The target was the tRNA threonylcarbamoyladenosine biosynthesis protein TsaE from a candidate division WOR-3 bacterium.

Target sequence: MTEFNIVTNSPEETREIGVKLAKVLMPPLDVLLIGELGAGKTELVRGFLSYFGHNVVRSPSFTVVNSFRTPYYTVHHIDLFRIKDFEEIEIRGILDLLSEVDSIRFIEWPEIIKDFLTPENSITFSINIIGEKQRHIRVNCMRFNICSKLFQNEIK

Starting minibinder sequence: MSREEIVKTARAILEELRKRGVDAKRIVEEAAEAANGDGREAAIALQNLNRLIIRAYRLFKAITGETDLEVYREVFNSIEEILASQ

A model of the two together, with the target as the first chain:
Amino acid sequence: MTEFNIVTNSPEETREIGVKLAKVLMPPLDVLLIGELGAGKTELVRGFLSYFGHNVVRSPSFTVVNSFRTPYYTVHHIDLFRIKDFEEIEIRGILDLLSEVDSIRFIEWPEIIKDFLTPENSITFSINIIGEKQRHIRVNCMRFNICSKLFQNEIK
Amino acid sequence: MSREEIVKTARAILEELRKRGVDAKRIVEEAAEAANGDGREAAIALQNLNRLIIRAYRLFKAITGETDLEVYREVFNSIEEILASQ
Repeated sequence: MTEFNIVTNSPEETREIGVKLAKVLMPPLDVLLIGELGAGKTELVRGFLSYFGHNVVRSPSFTVVNSFRTPYYTVHHIDLFRIKDFEEIEIRGILDLLSEVDSIRFIEWPEIIKDFLTPENSITFSINIIGEKQRHIRVNCMRFNICSKLFQNEIK
Repeated sequence: MSREEIVKTARAILEELRKRGVDAKRIVEEAAEAANGDGREAAIALQNLNRLIIRAYRLFKAITGETDLEVYREVFNSIEEILASQ
């Protein structure tokens, strides 16, 4: 397991991390987004999807799932903030999305489904507010090669 | 559920998976080999294990009527133990 720490100084910098993810990530994969409301979880997804030309991305906290096609795979943006119990996870078909081999799933508030996630096949972004525009982002990767590609350019 | 009931449920799930053509032992073994691997092949092996966990959960509910995830975790642990013993 590899851990990286990043400070971003604007929403635009957080979106740039998402763009970098889009260039290197391959399915199947869960991208877990942990952080308080307003921390920047959705900004990271916006950056990712903008790389594929999807420029209107809203938090799916009411719809729970928004899905996007790319030329190479499907992206599911999942927000479980409003889900109260596990029965709703099943009714909404969320577990079926987690079993796909040809999608990348960005999951906000993933705690309720933790027993059906594969940690080795996940990247976790823990986003903390440390200033008005500043965020501290802790990235945990079980398969460190992907994260090395991501952050090699950050060092330089 | 008692320890005896957990093991009995795990065996029932494994039998149903076998009837459906699912090679649970191979899936678990390939995922164990892939856990420190890199690349798409390792990711697919890990995803196949996740798919097995989800399939087994649905069978757990169908067989027992139970939805408690702590109980299910014990049942899936028993499945893995049974497979390792074979």

All structures and changes in binding described here were computed, not measured.

## Step 1: Y72D

Due to Y72D, the predicted interaction was severely undermined. Y72, in helix 4 of the binder, had only grazed target F116, yet with aspartate there the binder could not be placed reliably on the target. So slight a contact hardly explained the loss, although the ring may have supported the binder's own fold. The starting design remained the parent sequence.

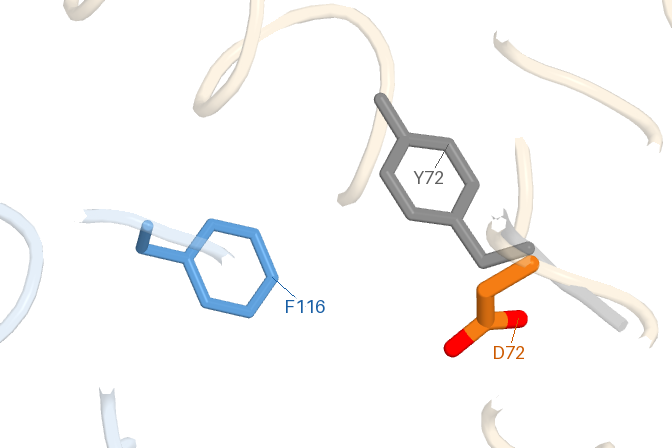
Y72D overlaid on the parent's pose near target F116, with the old side chain in gray, the new one in orange and the target in blue. Here and below, any dashes link polar atoms that lie close in one sampled model; some don't hold up in repeat predictions, and the text doesn't count them.

## Step 2: E80Q

E80Q was predicted to be binding-neutral. Neither glutamate nor glutamine at this helix 4 position made a lasting contact with the target, which probably explained why the charge mattered little. Elsewhere, binder I54 lost contact with target F116. The replacement was not kept.

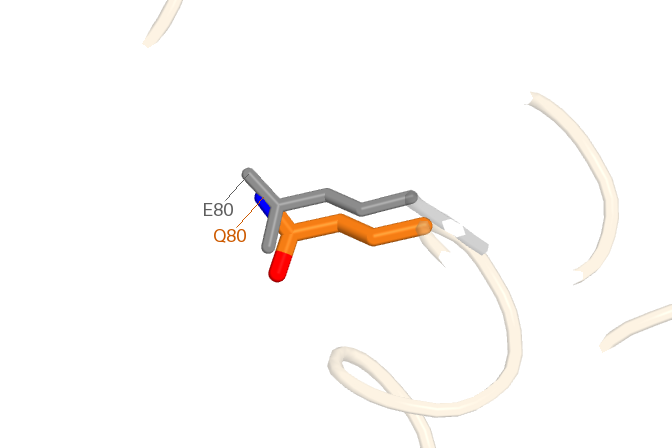
E80Q, with no target residue near enough to be shown.

## Step 3: D38N

Once D38N was in the sequence, computed affinity was essentially unchanged. In a binder loop, D38 had rested against target N145 and hydrogen-bonded to it. Asparagine kept the packing alone, suggesting that neither the bond nor the charge contributed much. The parent sequence was retained.

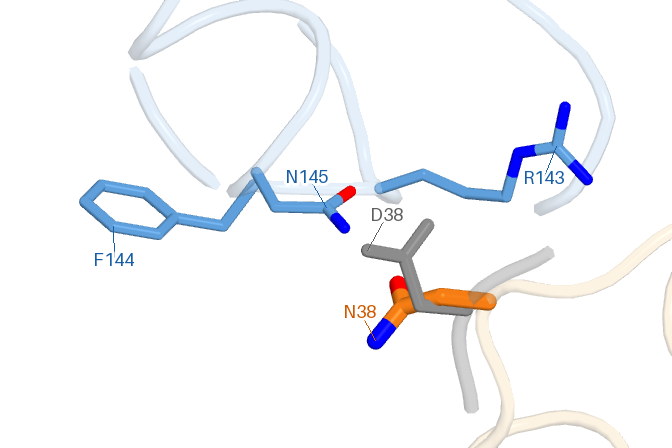
D38N beside target R143, F144 and N145.

## Step 4: N50Y

The effect of N50Y on predicted binding was strongly detrimental. N50, in binder helix 3, had hydrogen-bonded to the backbone of target L98 and F116. Tyrosine instead lay against target L98, F116, L117 and T118, and bonded to D30 and the T118 backbone. Binder L46 gained contact with target R143, while binder Q47 and I54 parted from target V101 and F116, respectively. The ring may have been too bulky for the site despite its new contacts, and it was rejected.

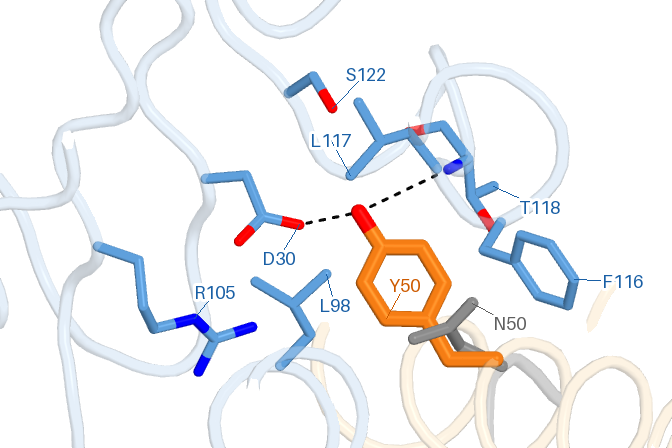
N50Y among target D30, L98, F116, L117 and T118.

## Step 5: L69R

With L69R, the modelled interaction was undisturbed. Arginine in helix 4 packed against target F86 and F116 as leucine had, presumably because its hydrocarbon stem could cover the same aromatic surface. It was not carried forward.

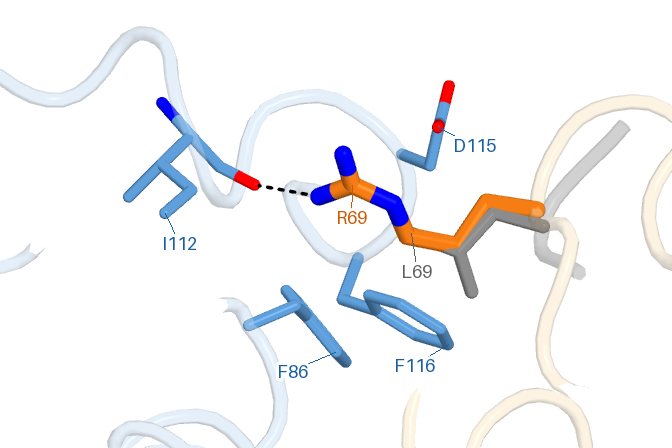
L69R near target F86, I112, D115 and F116.

## Step 6: N50W

N50W was a loss for predicted binding. Tryptophan contacted target F116 and L117 but gave up asparagine's bonds to the target backbone. Further along helix 3, binder Y57 gained a hydrogen bond and K61 a salt bridge to target E87, and binder R58 met target E90. These did not compensate, again suggesting that a large ring fitted poorly at position 50. The parent sequence stood.

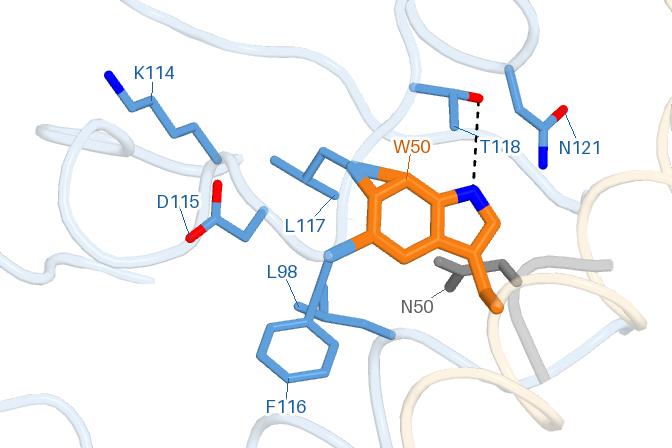
N50W with target L98, F116, L117 and T118.

## Step 7: I54V

With I54V in place, expected affinity stayed about the same. I54, in helix 3, had touched target L95 and F116, whereas the shorter valine reached only L95. Binder N50 also gained a hydrogen bond to target S99. The contact between position 54 and F116 appeared dispensable, but isoleucine was retained.

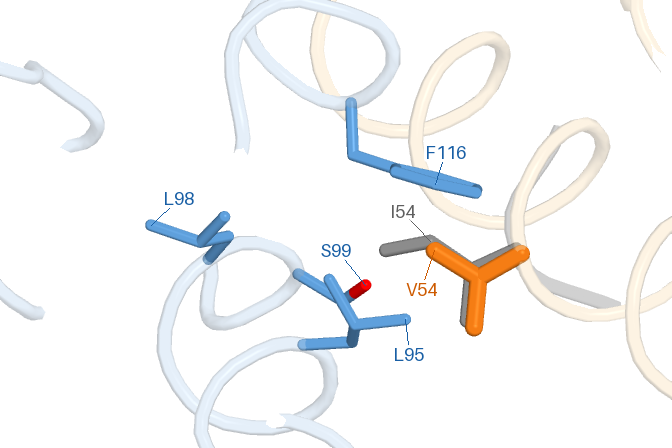
I54V near target L95, L98, S99 and F116.

## Step 8: R40D

R40D had a detrimental effect on computed binding. Near the start of helix 3, R40 had hydrogen-bonded to the backbone of target P27. Aspartate made no stable contact, and binder I44 came away from target P28. Being short and unable to donate a hydrogen bond, the new side chain probably could not hold this target loop. It was discarded.

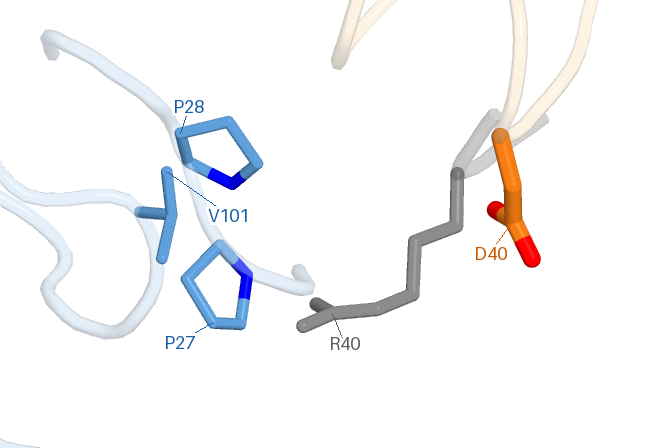
R40D opposite target P27, P28 and V101.

## Step 9: A43G

A43G left the predicted interaction undisturbed. Removing the methyl group from this helix 3 residue ended its packing against target P28, while its backbone bond to target N121 survived. Elsewhere, binder R40 gained a bond to the backbone of target V101, binder R73 approached the like-charged target K114, and binder I54 lost target F116. These shifts may have offset one another, and alanine was kept.

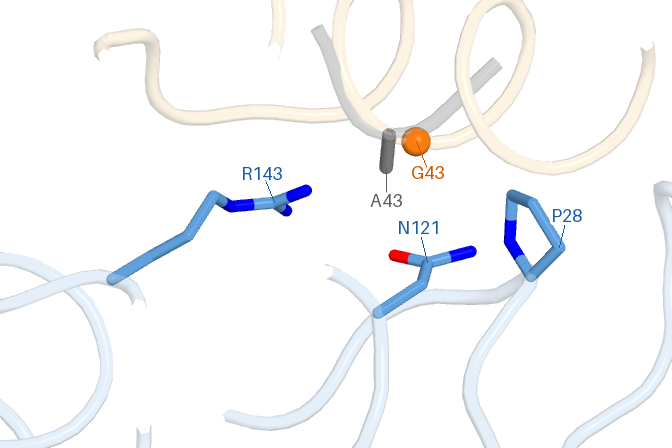
A43G with target P28, N121 and R143.

## Step 10: N50T

N50T was a gain for predicted binding. Threonine exchanged asparagine's bonds to the target backbone for packing against target L98 and a hydrogen bond to T118. Binder L46 picked up target R143, while binder G39, Q47 and I54 lost their contacts with target R143, V101 and F116, respectively. A compact side chain offering both a methyl and a hydroxyl apparently suited a site where the aromatic rings had not. N50T entered the parent sequence.

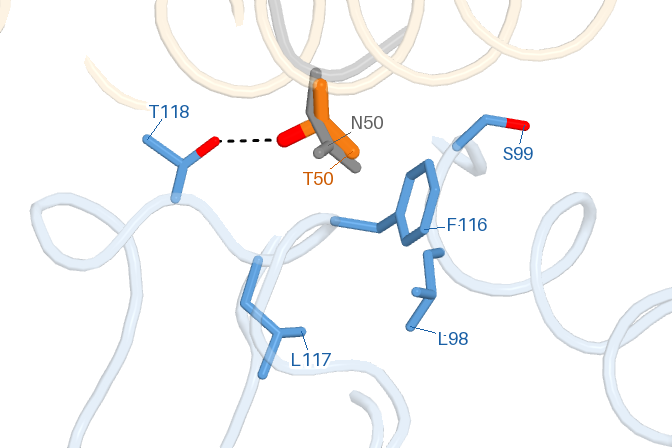
N50T among target L98, S99, F116, L117 and T118.

## Step 11: I53L

Once I53L was introduced, modelled affinity was about that of the new parent sequence. Leucine in helix 3 lay against target F116 just as isoleucine had. Packing against target T118 passed from binder L46 to L49, and binder T50 lost its bond to that residue. The two isomers seemed largely interchangeable, and the replacement was not adopted.

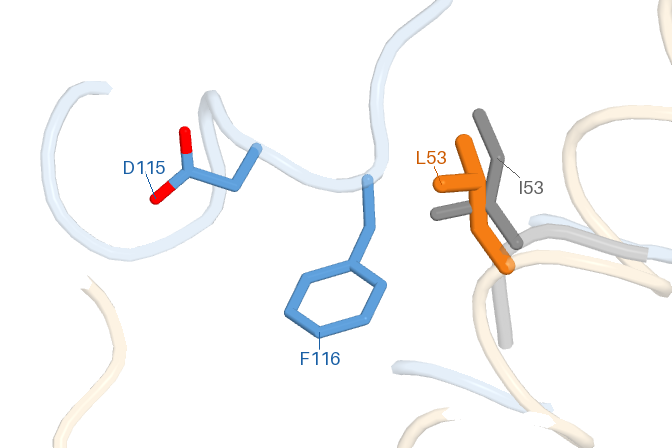
I53L beside target D115 and F116.

## Step 12: L46E

The effect of L46E on computed binding was highly detrimental. L46, in helix 3, had been seated against target T118, E120, N121 and R143. Glutamate formed a salt bridge with R143, but lost T118 and brought its negative charge close to E120. New contacts from binder A34, Q47 and L49 to target R143, V101 and T118, respectively, did not make up for this. Charge repulsion and the cost of shielding a carboxylate from water were plausible causes. Leucine was retained.

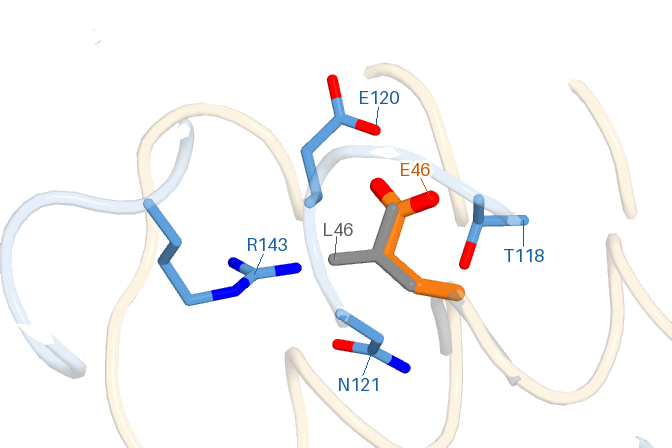
L46E among target T118, E120, N121 and R143.

## Step 13: R58D

Due to R58D, the modelled interaction was undermined. This helix 3 position traded a salt bridge with target D96 for one with target R92. Binder K61 also lost its bridge to target E90, although binder I54 regained target F116. The acidic pair D96 and E90 seemed better served by positive charge on this stretch of helix, and arginine was kept.

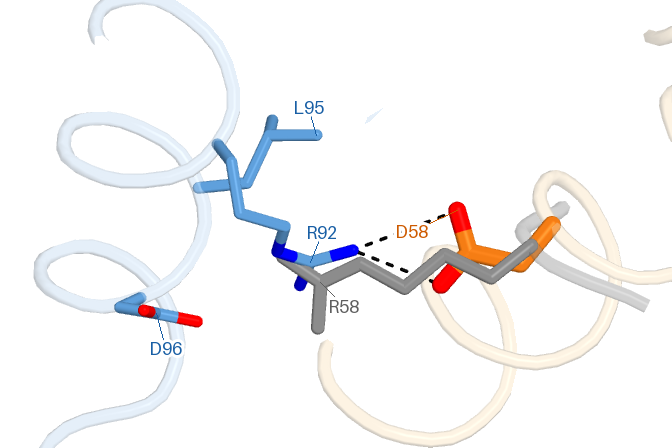
R58D near target R92, L95 and D96.

## Step 14: L46H

L46H was binding-neutral in the prediction. Histidine stayed against target E120 and N121 but let go of T118 and R143. Binder D38 gained a bond to the backbone of target N145, and binder I54 again met target F116. This tolerance suggested that glutamate's difficulty at position 46 had been its charge more than its polarity. The parent sequence was unchanged.

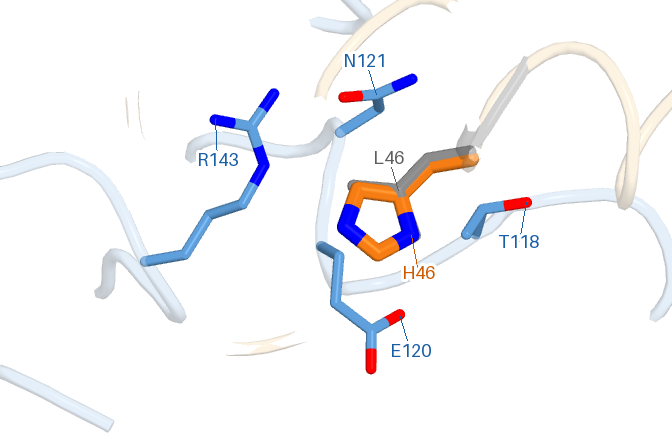
L46H with target T118, E120, N121 and R143.

## Step 15: A34K

Once A34K was in the sequence, expected affinity hardly moved. A34, in helix 2, had only brushed target R143, and lysine found no steady partner, probably remaining in solvent. Target R143 regained its bond to the backbone of binder G39 and lost contact with binder L46. The replacement was not kept.

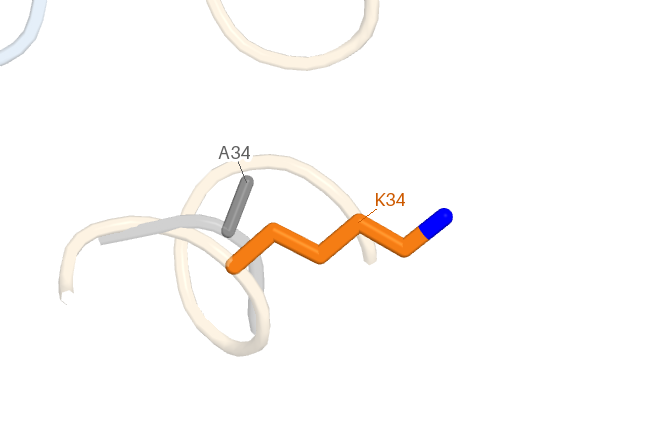
A34K, with no target residue within drawing range.

## Step 16: Q47N

The effect of Q47N on predicted binding was favorable. In helix 3, Q47 had packed against target P28, S99 and E100, and hydrogen-bonded to R105 and the L98 backbone. Asparagine preserved the P28 and S99 packing and the R105 bond, but bonded to the backbone of S99 and E100 in place of L98. The shorter amide appeared to match this run of target backbone better. Q47N joined N50T in the parent sequence.

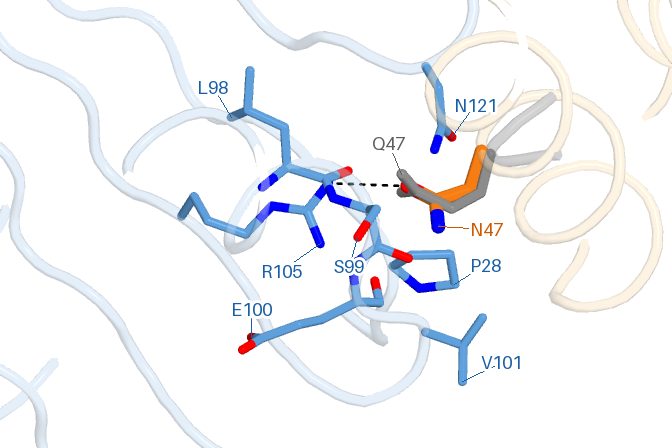
Q47N among target P28, L98, S99, E100 and R105.

## Step 17: I53K

Due to I53K, the computed interaction was reinforced. Lysine maintained isoleucine's packing against target F116 and added a hydrogen bond to the backbone of target L117. Nearby, the backbones of binder L46 and T50 gained bonds to target T118, and T50 also bonded to the backbone of target F116. Lysine's stem probably served as the hydrophobic contact, while its amine supplied a donor that isoleucine and leucine lacked. I53K was carried forward.

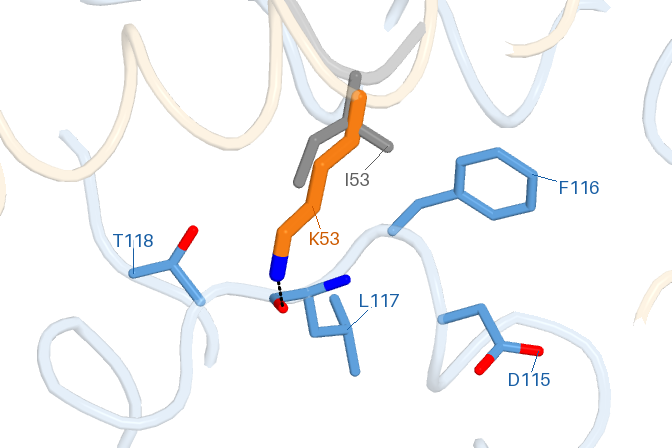
I53K beside target D115, F116, L117 and T118.

## Final design and target preferences

The best design carried Q47N+N50T+I53K. It was predicted to bind far better than the starting design, and its interface was modelled with confidence.

Final sequence: MSREEIVKTARAILEELRKRGVDAKRIVEEAAEAANGDGREAAIALNNLTRLKIRAYRLFKAITGETDLEVYREVFNSIEEILASQ

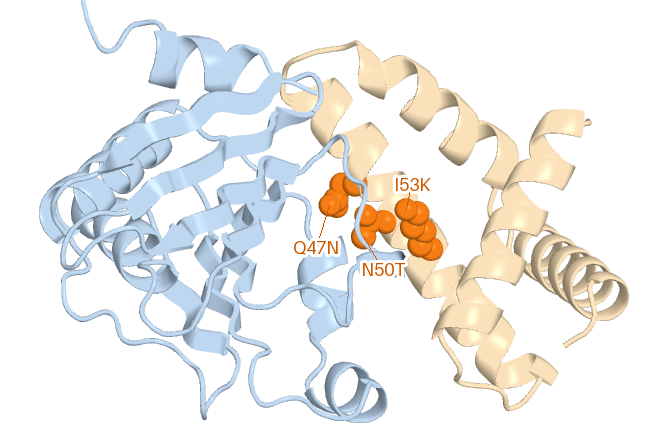
The whole final complex, with the target in pale blue, the binder in pale orange and the side chains of Q47N+N50T+I53K as orange spheres.

Binder helix 3 carried most of the interface. The predictions favored side chains there that combined packing with hydrogen bonds to the target's loops: a short amide at 47 for target S99 and E100 and the neighboring strand residue R105, a compact threonine at 50 for target L98, F116 and T118, and lysine at 53 for target F116 and L117.

Around this center, binder I54, Y57, L69 and Y72 covered the hydrophobic surface formed by target F86, L95 and F116, with valine tolerated at 54 and arginine at 69. The predictions also favored leucine or histidine at 46, arginine at 40 facing target P27, V101 and D102, and arginine at 58 facing target D96. They disfavored large aromatic rings at 50 and acidic side chains at 40, 46, 58 and 72, even where these brought new contacts.